Shaping a nanobody against an Actinomyces HTH domain protein

A glutamate stands out among the leucines on one largely helical face of the target, an HTH cro/C1-type domain-containing protein from Actinomyces. The binder is a nanobody, and each round tests one edit on the working design, the best version found up to that point. An edit is kept only if it improves on that design. Every structure and every effect on binding described here is computed, not measured.

The target sequence is: MSEGDGAVRSGEFKTWRERLGLTISTMAALLGVSETTVKAWDKGRHRIPVGAAEEVELLRAYTRRCVDAVVDAATQAETPMVLVWHLTEEMPPGPARTLGATWWRAVAAAAQERVSGIAIGYAAELDEVTGSRDRTLSEAIGPSVLPPPK

The nanobody starts as: QVQLVESGGGLAKPGGSLRLSCVATGTIFNIYAMGWYRQAPGKDRELVAEISSGGSTNYADSVKGRFTISRDDAKNAVYLQMSDLKSEDTAVYYCNIKRGLRGLEDILYTDYWGQGTRVTVSS

Modelled complex:
């Protein structure tokens, strides 16, 4: 019995790439393929290789763990706030920056679905809640809560 | 599913040699590293040797100069040439392949492990 066709359909690949907030550029970089290749997968022009499908599952599993970490932090906070960024280059260095600002905002949204009291905002918006940038940075949940690399 | 099949283990005398082989079935995308680990009775599994996709090698201090790792990407295979064997090399040897996402390989990777092949060096 041949399982030569990909483990994931193009529609499912595109659905999960977008659900995870991974841009075509970021997905291409992570997978070590061209943006043209990712575009072709998105559009159904080429079937998704099994290896690429497995790496998407790795990203989905990691993202679930990251959402769990944000939820855990939020349930322990009196005023849960998640700090997000508009541009990836504004983020602190680390795995979340590698995955990008759109990915991090997707994590924040998924956490908010589980803990409805979470406020999500840019630093300037959260400063209005906390009273200062220093308090925002110390009180808001950011990527530092994410699972360690090992 | 990816499966790793080790071979080449067995009994050796001190000072002898063995060559371990490991072949992966299936296509593995984005291989970060291939290697050999070992576990002696009552001890933790430890790295023996590792070879990256770029060919860089890393050896445990205890085997440096005695063991040589190599890979054959066309066959999805990794080899361990063991020379000057000592009784402390007695262990089950496990093949390992790490597949990781670029830029996050040391954070987001999948380990594939073989079932192990026993090496016994009789004193």
């Amino acid at each position: 019995m041949s399982e030569g066709d990909g483990a994931v359909r193009s529609g499912e690949f595109k659905t999960w790439r977008e659900r995870l907030g991974l841009t075509i550029s970021t997905m291409a970089a992570l997978l070590g393929v061209s943006e043209t290749t990712v575009k072709a997968w998105d559009k159904g022009r080429h079937r998704i290789p099994v290896g690429a499908a497995e790496e998407v599952e790795l990203l989905r599993a990691y993202t679930r763990r990251c959402v769990d970490a944000v939820v855990d932090a939020a349930t322990q906070a009196e005023t849960p706030m998640v700090l997000v960024w508009h541009l990836t280059e504004e983020m602190p260095p680390g795995p979340a920056r590698t995955l990008g600002a759109t990915w991090w905002r997707a994590v924040a949204a998924a956490a908010q679905e589980r803990v409805s009291g979470i406020a999500i905002g840019y630093a300037a918006e959260l400063d209005e809640v906390t009273g200062s940038r220093d308090r925002t940075l110390s009180e808001a949940i950011g990527p530092s809560v994410l699972p360690p690399p090992k | 599913q990816v499966q790793l099949v080790e071979s080449g283990g067995g009994l050796a005398k001190p000072g002898g040699s063995l060559r371990l082989s490991c072949v992966a079935t299936g296509t593995i995308f984005n291989i970060y590293a291939m290697g050999w680990y070992r576990q002696a009775p009552g001890k933790d599994r430890e790295l023996v040797a590792e070879i990256s996709s770029g060919g860089s090698t890393n050896y445990a201090d205890s085997v440096k100069g005695r063991f040589t790792i190599s890979r054959d990407d066309a066959k999805n295979a990794v080899y361990l040439q063991m020379s000057d064997l000592k009784s402390e090399d007695t262990a089950v040897y496990y093949c390992n392949i790490k597949r990781g996402l670029r830029g996050l390989e040391d954070i987001l990777y999948t380990d594939y492990w073989g079932q192990g092949t026993r090496v016994t060096v009789s004193s």

Residues are numbered sequentially along each chain, not by an antibody scheme. The starting nanobody cannot be placed on the target with any certainty, so it offers no dependable contacts to reason from.

What does R102→L do in the nanobody's CDR3 loop? Predicted affinity decreases. A long, positively charged side chain gives way to a shorter hydrophobic one. Neither version has a reliable position on the target, so the loss cannot be traced to a contact.

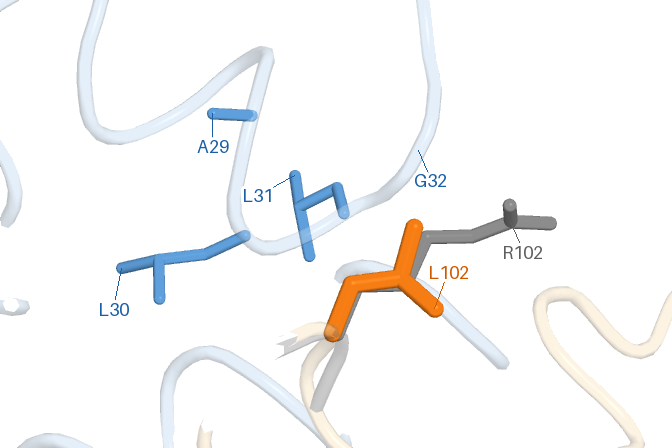
R102→L is shown with the old side chain in gray, the new one in orange and target residues A29, L30, L31 and G32 in blue. Dashes in these pictures mark polar contacts in a single prediction; some don't hold up in repeat predictions, and the text doesn't count them.

How does L108→E fare, further along CDR3? It lowers predicted affinity. Glutamate is much more costly to bury than leucine, which could matter if this position meets a nonpolar surface, but the modelled complexes are too uncertain to say.

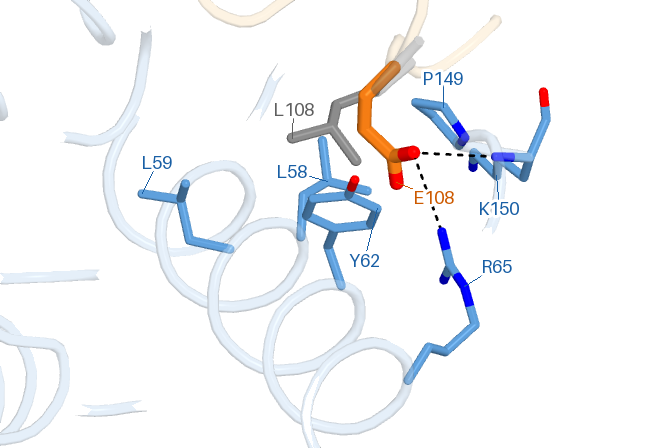
L108→E appears with target residues L58, L59, Y62, R65, P149 and K150.

What follows from reversing a charge with R102→E? Predicted affinity falls. Both a neutral and an acidic replacement now trail arginine, suggesting that its charge or its reach is useful, although no trustworthy contact confirms this.

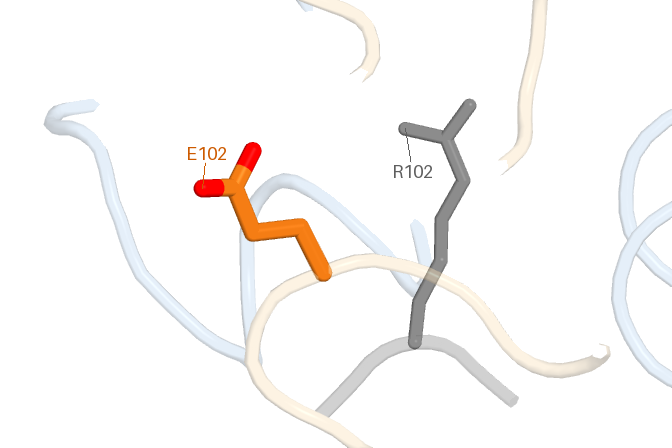
R102→E is shown with the old binder laid onto the new pose and no target residue near enough to draw.

Does the CDR3 edit L104→I make a difference? Yes, predicted affinity decreases. Isoleucine keeps the size and hydrophobicity of leucine but branches closer to the backbone. Shape may therefore matter here, though neither version docks convincingly.

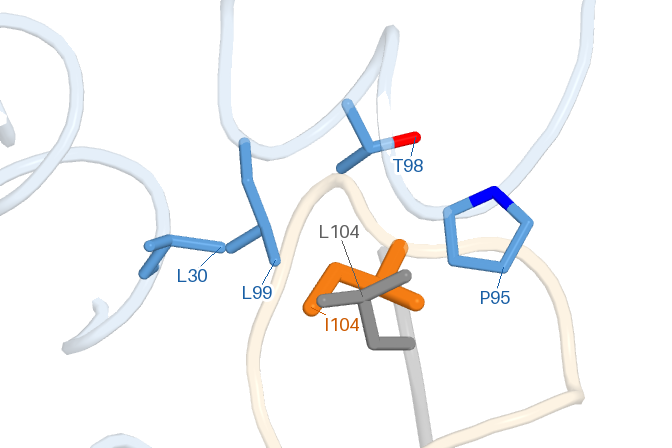
L104→I is drawn beside target residues L30, P95, T98 and L99.

What about L104→D at the same position? This also reduces predicted affinity. Aspartate is short, charged and strongly hydrated, so it would be a poor substitute in any nonpolar packing. With the binding mode unresolved, that remains a chemical guess.

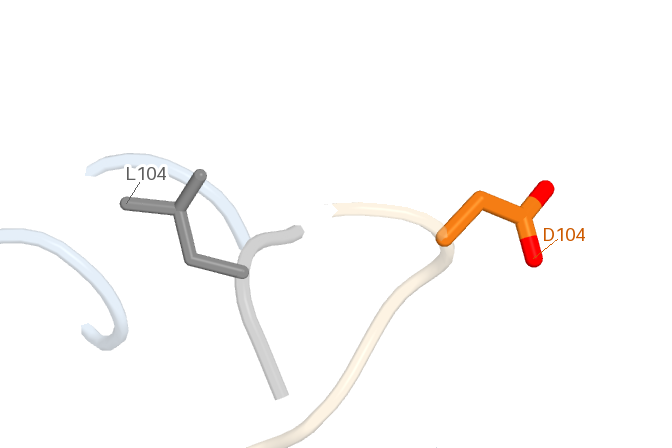
L104→D is shown with the old binder overlaid on the new pose, without any target residue in drawing range.

How does the design respond to R99→H, near the start of CDR3? Predicted affinity goes down. Histidine is shorter than arginine and mostly uncharged at neutral pH. An electrostatic attraction may be lost, but neither model reliably identifies a partner.

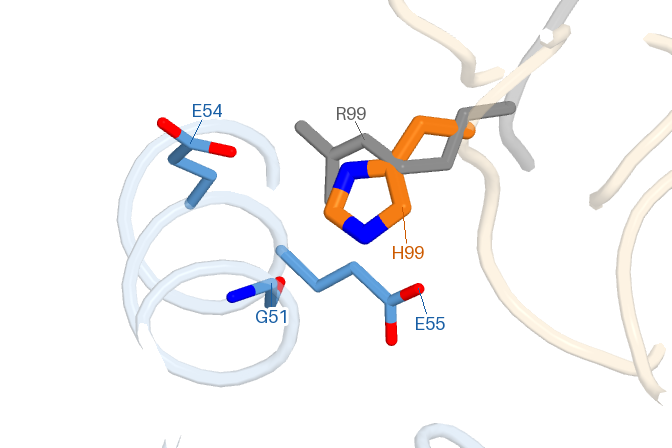
R99→H appears with target residues G51, E54 and E55.

What happens when G103→F puts an aromatic ring in the middle of CDR3? The result is a decrease in predicted affinity. Phenylalanine adds bulk and disfavors backbone turns that glycine makes easily. Either could be responsible, and the placement is too doubtful to separate them.

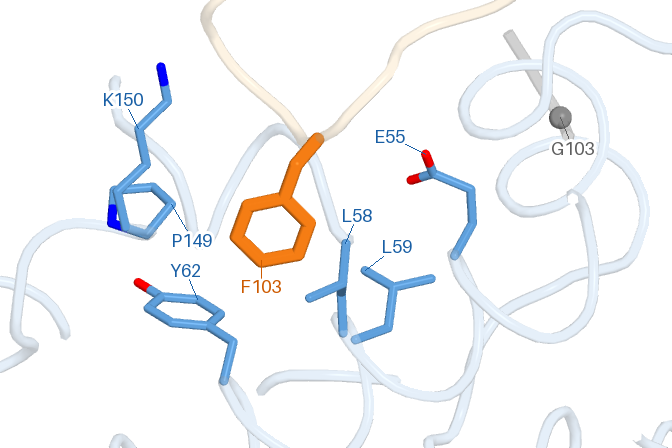
G103→F is shown with the old binder laid onto the new pose, near target residues E55, L58, L59, Y62, P149 and K150.

What is the effect of stiffening CDR3 with R102→P? Predicted affinity decreases. Proline removes both the charge and the backbone NH, and again there are no firm contacts to consult. All three replacements here give up arginine's long, positive side chain, which is the simplest shared explanation.

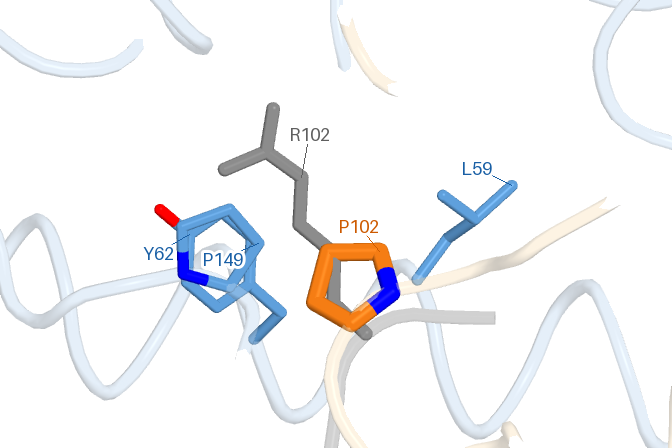
R102→P is shown with the old binder overlaid on the new pose, alongside target residues L59, Y62 and P149.

What comes of adding a positive charge to CDR3 with G100→K? Predicted affinity drops. The loop may need glycine's small size or flexibility at this point, but with the nanobody still unsettled on the target, no contact explains the result.

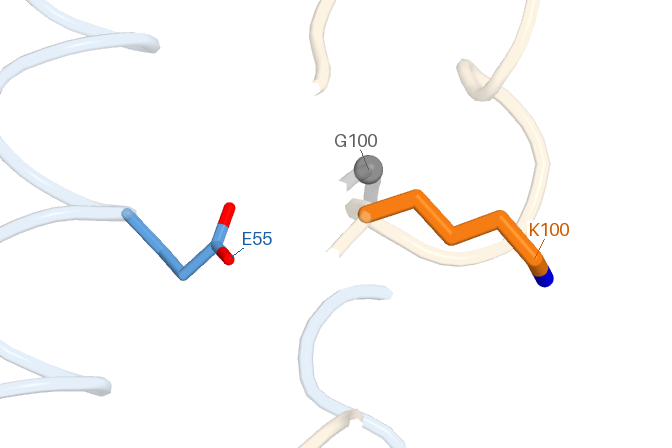
G100→K is drawn with target residue E55.

What does proline do at the next position, as L101→P? Predicted affinity increases, and the edit enters the working design. With leucine the nanobody has no settled placement, whereas now the proline ring rests against target L30, E55 and L59.

The compact, nonpolar ring suits the two leucines and can also lie along the hydrocarbon part of the glutamate. Because proline restricts the backbone, it may additionally hold CDR3 in a shape that fits this surface.

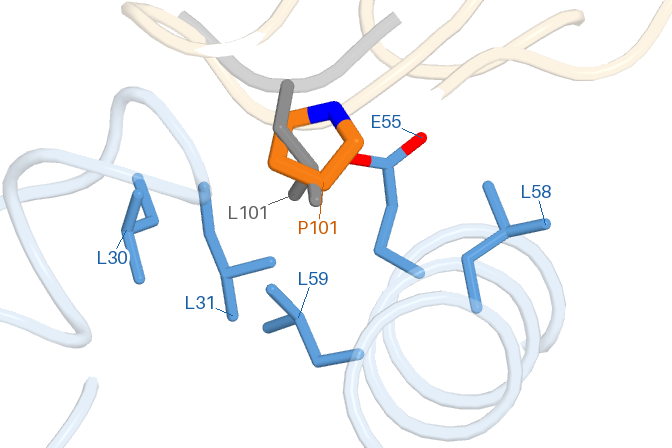
L101→P appears with target residues L30, L31, E55, L58 and L59.

How does F29→S play out in the nanobody's CDR1 loop? It decreases predicted affinity. The phenylalanine lies across target L31, G51, A52 and E55, while serine only grazes E55. Small residues such as glycine and alanine leave room on a helix for a flat ring to settle, and a short polar side chain probably cannot cover that patch.

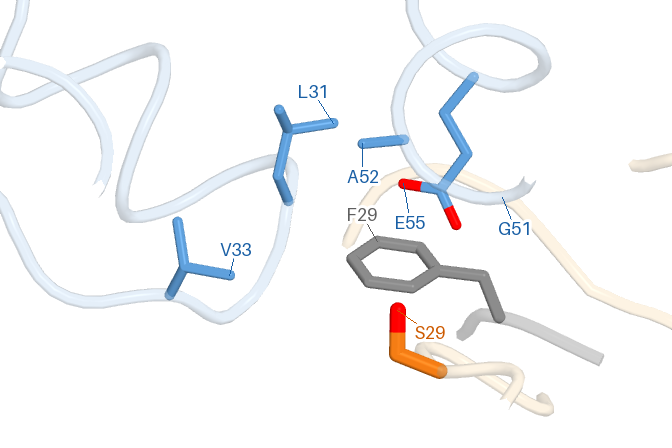
F29→S is shown beside target residues L31, V33, G51, A52 and E55.

What is the outcome of I31→P, also in CDR1? Predicted affinity rises, and the edit joins L101→P in the working design. Neither the isoleucine nor the proline keeps a consistent contact with the target, and the difference appears next door. Nanobody N30 gains a hydrogen bond to the backbone of target G32, while giving up one to the backbone of target L30 and both its hydrogen bond and its packing with E55.

That exchange alone does not account for the gain. A plausible reading is that proline acts indirectly, shaping CDR1 and so changing how its neighbors meet the target.

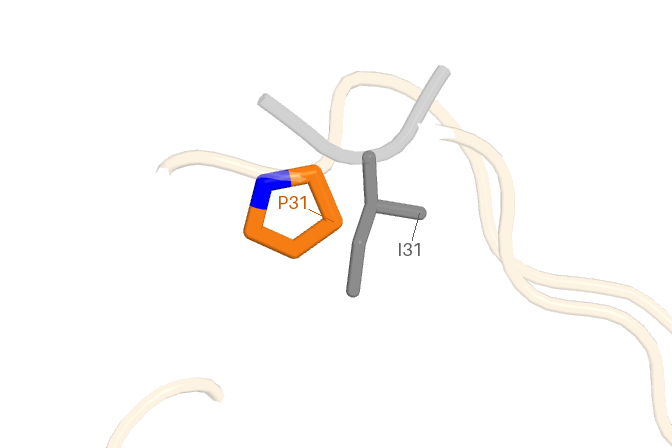
I31→P is shown with no target residue close enough to draw.

Does moving a side-chain branch with I107→L matter in CDR3? Predicted affinity is essentially unchanged, and the working design keeps isoleucine. Both residues sit against target Y62, P95 and P149, whose rings seem to accept either hydrophobic shape. Elsewhere, nanobody N30 trades hydrogen bonds to the backbone of target L31 and G32 for ones to the L30 backbone and to E55, and nanobody R102 comes against target G32. These shifts bring no evident net benefit.

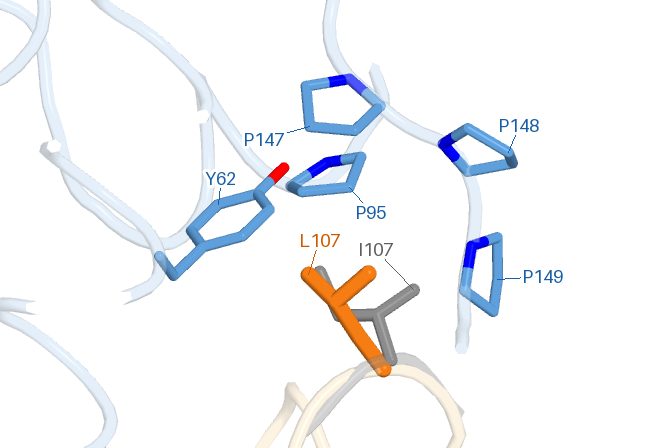
I107→L appears with target residues Y62, P95, P147, P148 and P149.

What happens when G103→L gives the middle of CDR3 an aliphatic side chain? Predicted affinity decreases sharply. Glycine only brushes target T98 and leucine makes fuller contact with it, but nanobody N30 loses its hydrogen bond to the backbone of target G32, and nanobody I107 parts from target Y62. The added local contact appears to come at the expense of the wider fit. Together with the phenylalanine result, this suggests that the loop needs glycine's smallness or its backbone freedom here.

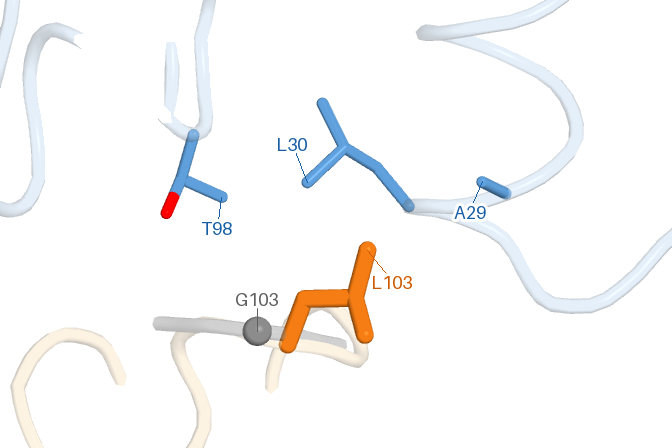
G103→L is drawn with target residues A29, L30 and T98.

How does the design take G100→L, earlier in the loop? There is a large decrease in predicted affinity. The glycine's backbone forms a hydrogen bond with target E55, and with leucine the nanobody can no longer be placed reliably. A backbone that approaches the target this closely may leave little room for a side chain. That would also fit the earlier loss with lysine, despite a charge complementary to the glutamate.

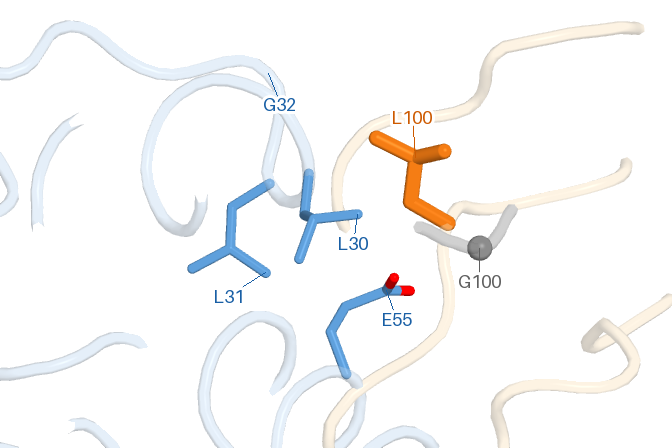
G100→L is shown with the variant laid onto the earlier design's pose, near target residues L30, L31, G32 and E55.

What does L104→A do to the working design? Predicted affinity falls steeply. Leucine nestles among target L30, P95, T98 and L99, whereas alanine makes no lasting contact. Nanobody L108 picks up a contact with target L58, which does not make up the difference. A methyl group is probably too small to fill this mostly nonpolar hollow. Since isoleucine and aspartate also trail leucine in the starting design, the position seems to depend on size, shape and hydrophobicity together.

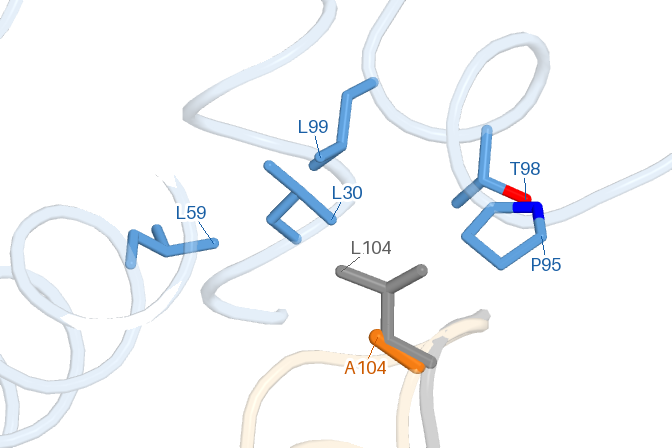
L104→A appears with target residues L30, L59, P95, T98 and L99.

What results from T110→I, near the end of CDR3? Predicted affinity increases, and the edit is carried forward with the two prolines. Threonine makes only glancing contact with target L58, while isoleucine packs against it. Both branch near the backbone, but isoleucine has an ethyl group in place of the hydroxyl. It likely preserves the local conformation while offering the target's leucine a larger nonpolar partner.

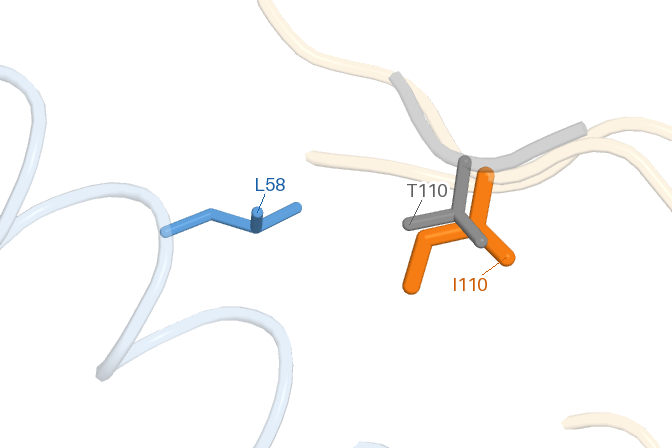
T110→I is drawn beside target residue L58.

How does CDR3 respond to I107→P? Predicted affinity decreases by a wide margin. Proline keeps the contacts with target P95 and P149 and adds T98, but it no longer reaches Y62. Nanobody F29 also loses its contact with target L31. Isoleucine and leucine both reach the tyrosine and perform alike, so that reach may be what matters, although proline's constraint on the backbone could also shift the loop.

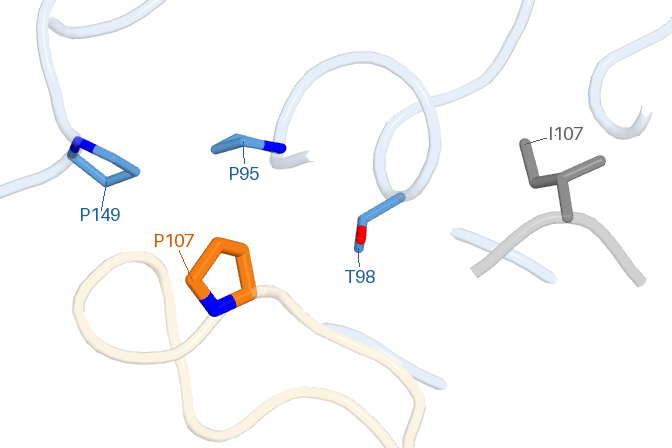
I107→P is shown with the old binder laid onto the new pose, alongside target residues P95, T98 and P149.

The best design overall carries I31→P, L101→P and T110→I. Its predicted affinity is far higher than that of the starting nanobody, and its interface is modelled with moderate confidence.

Its sequence is: QVQLVESGGGLAKPGGSLRLSCVATGTIFNPYAMGWYRQAPGKDRELVAEISSGGSTNYADSVKGRFTISRDDAKNAVYLQMSDLKSEDTAVYYCNIKRGPRGLEDILYIDYWGQGTRVTVSS

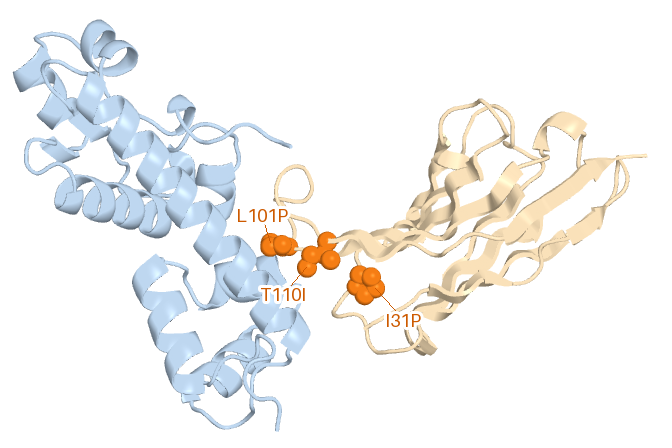
The whole final complex is shown with the target in pale blue, the nanobody in pale orange and the side chains that differ from the start as orange spheres.

For this target, the predictions favor a binder that covers the nonpolar surface around target E55 and gives the glutamate itself polar partners. Nanobody R99 forms salt bridges with target E54 and E55 and a hydrogen bond to the G51 backbone, while the backbone of nanobody G100 also bonds to E55. Nearby, nanobody N30 hydrogen-bonds to the backbone of target L31 and G32, and nanobody R102 lies against target L30 and bonds to it backbone to backbone. Arginine is preferred to every replacement tried at 99 and 102.

The favored packing comes from an aromatic ring at nanobody position 29, proline at 101 against target L30 and L59, leucine at 104 in the hollow beside target L99, isoleucine or leucine at 107 reaching target Y62, and isoleucine at 110 on target L58. Nanobody L108 and Y109 extend the interface to target Y62 and K150, respectively, and proline at nanobody position 31 seems to help through loop shape. The predictions argue against adding bulk at the glycines at 100 and 103, shrinking the side chains at 29 and 104, and placing acidic residues at 102, 104 or 108. They favor proline only selectively, at 31 and 101 but not at 102 or 107.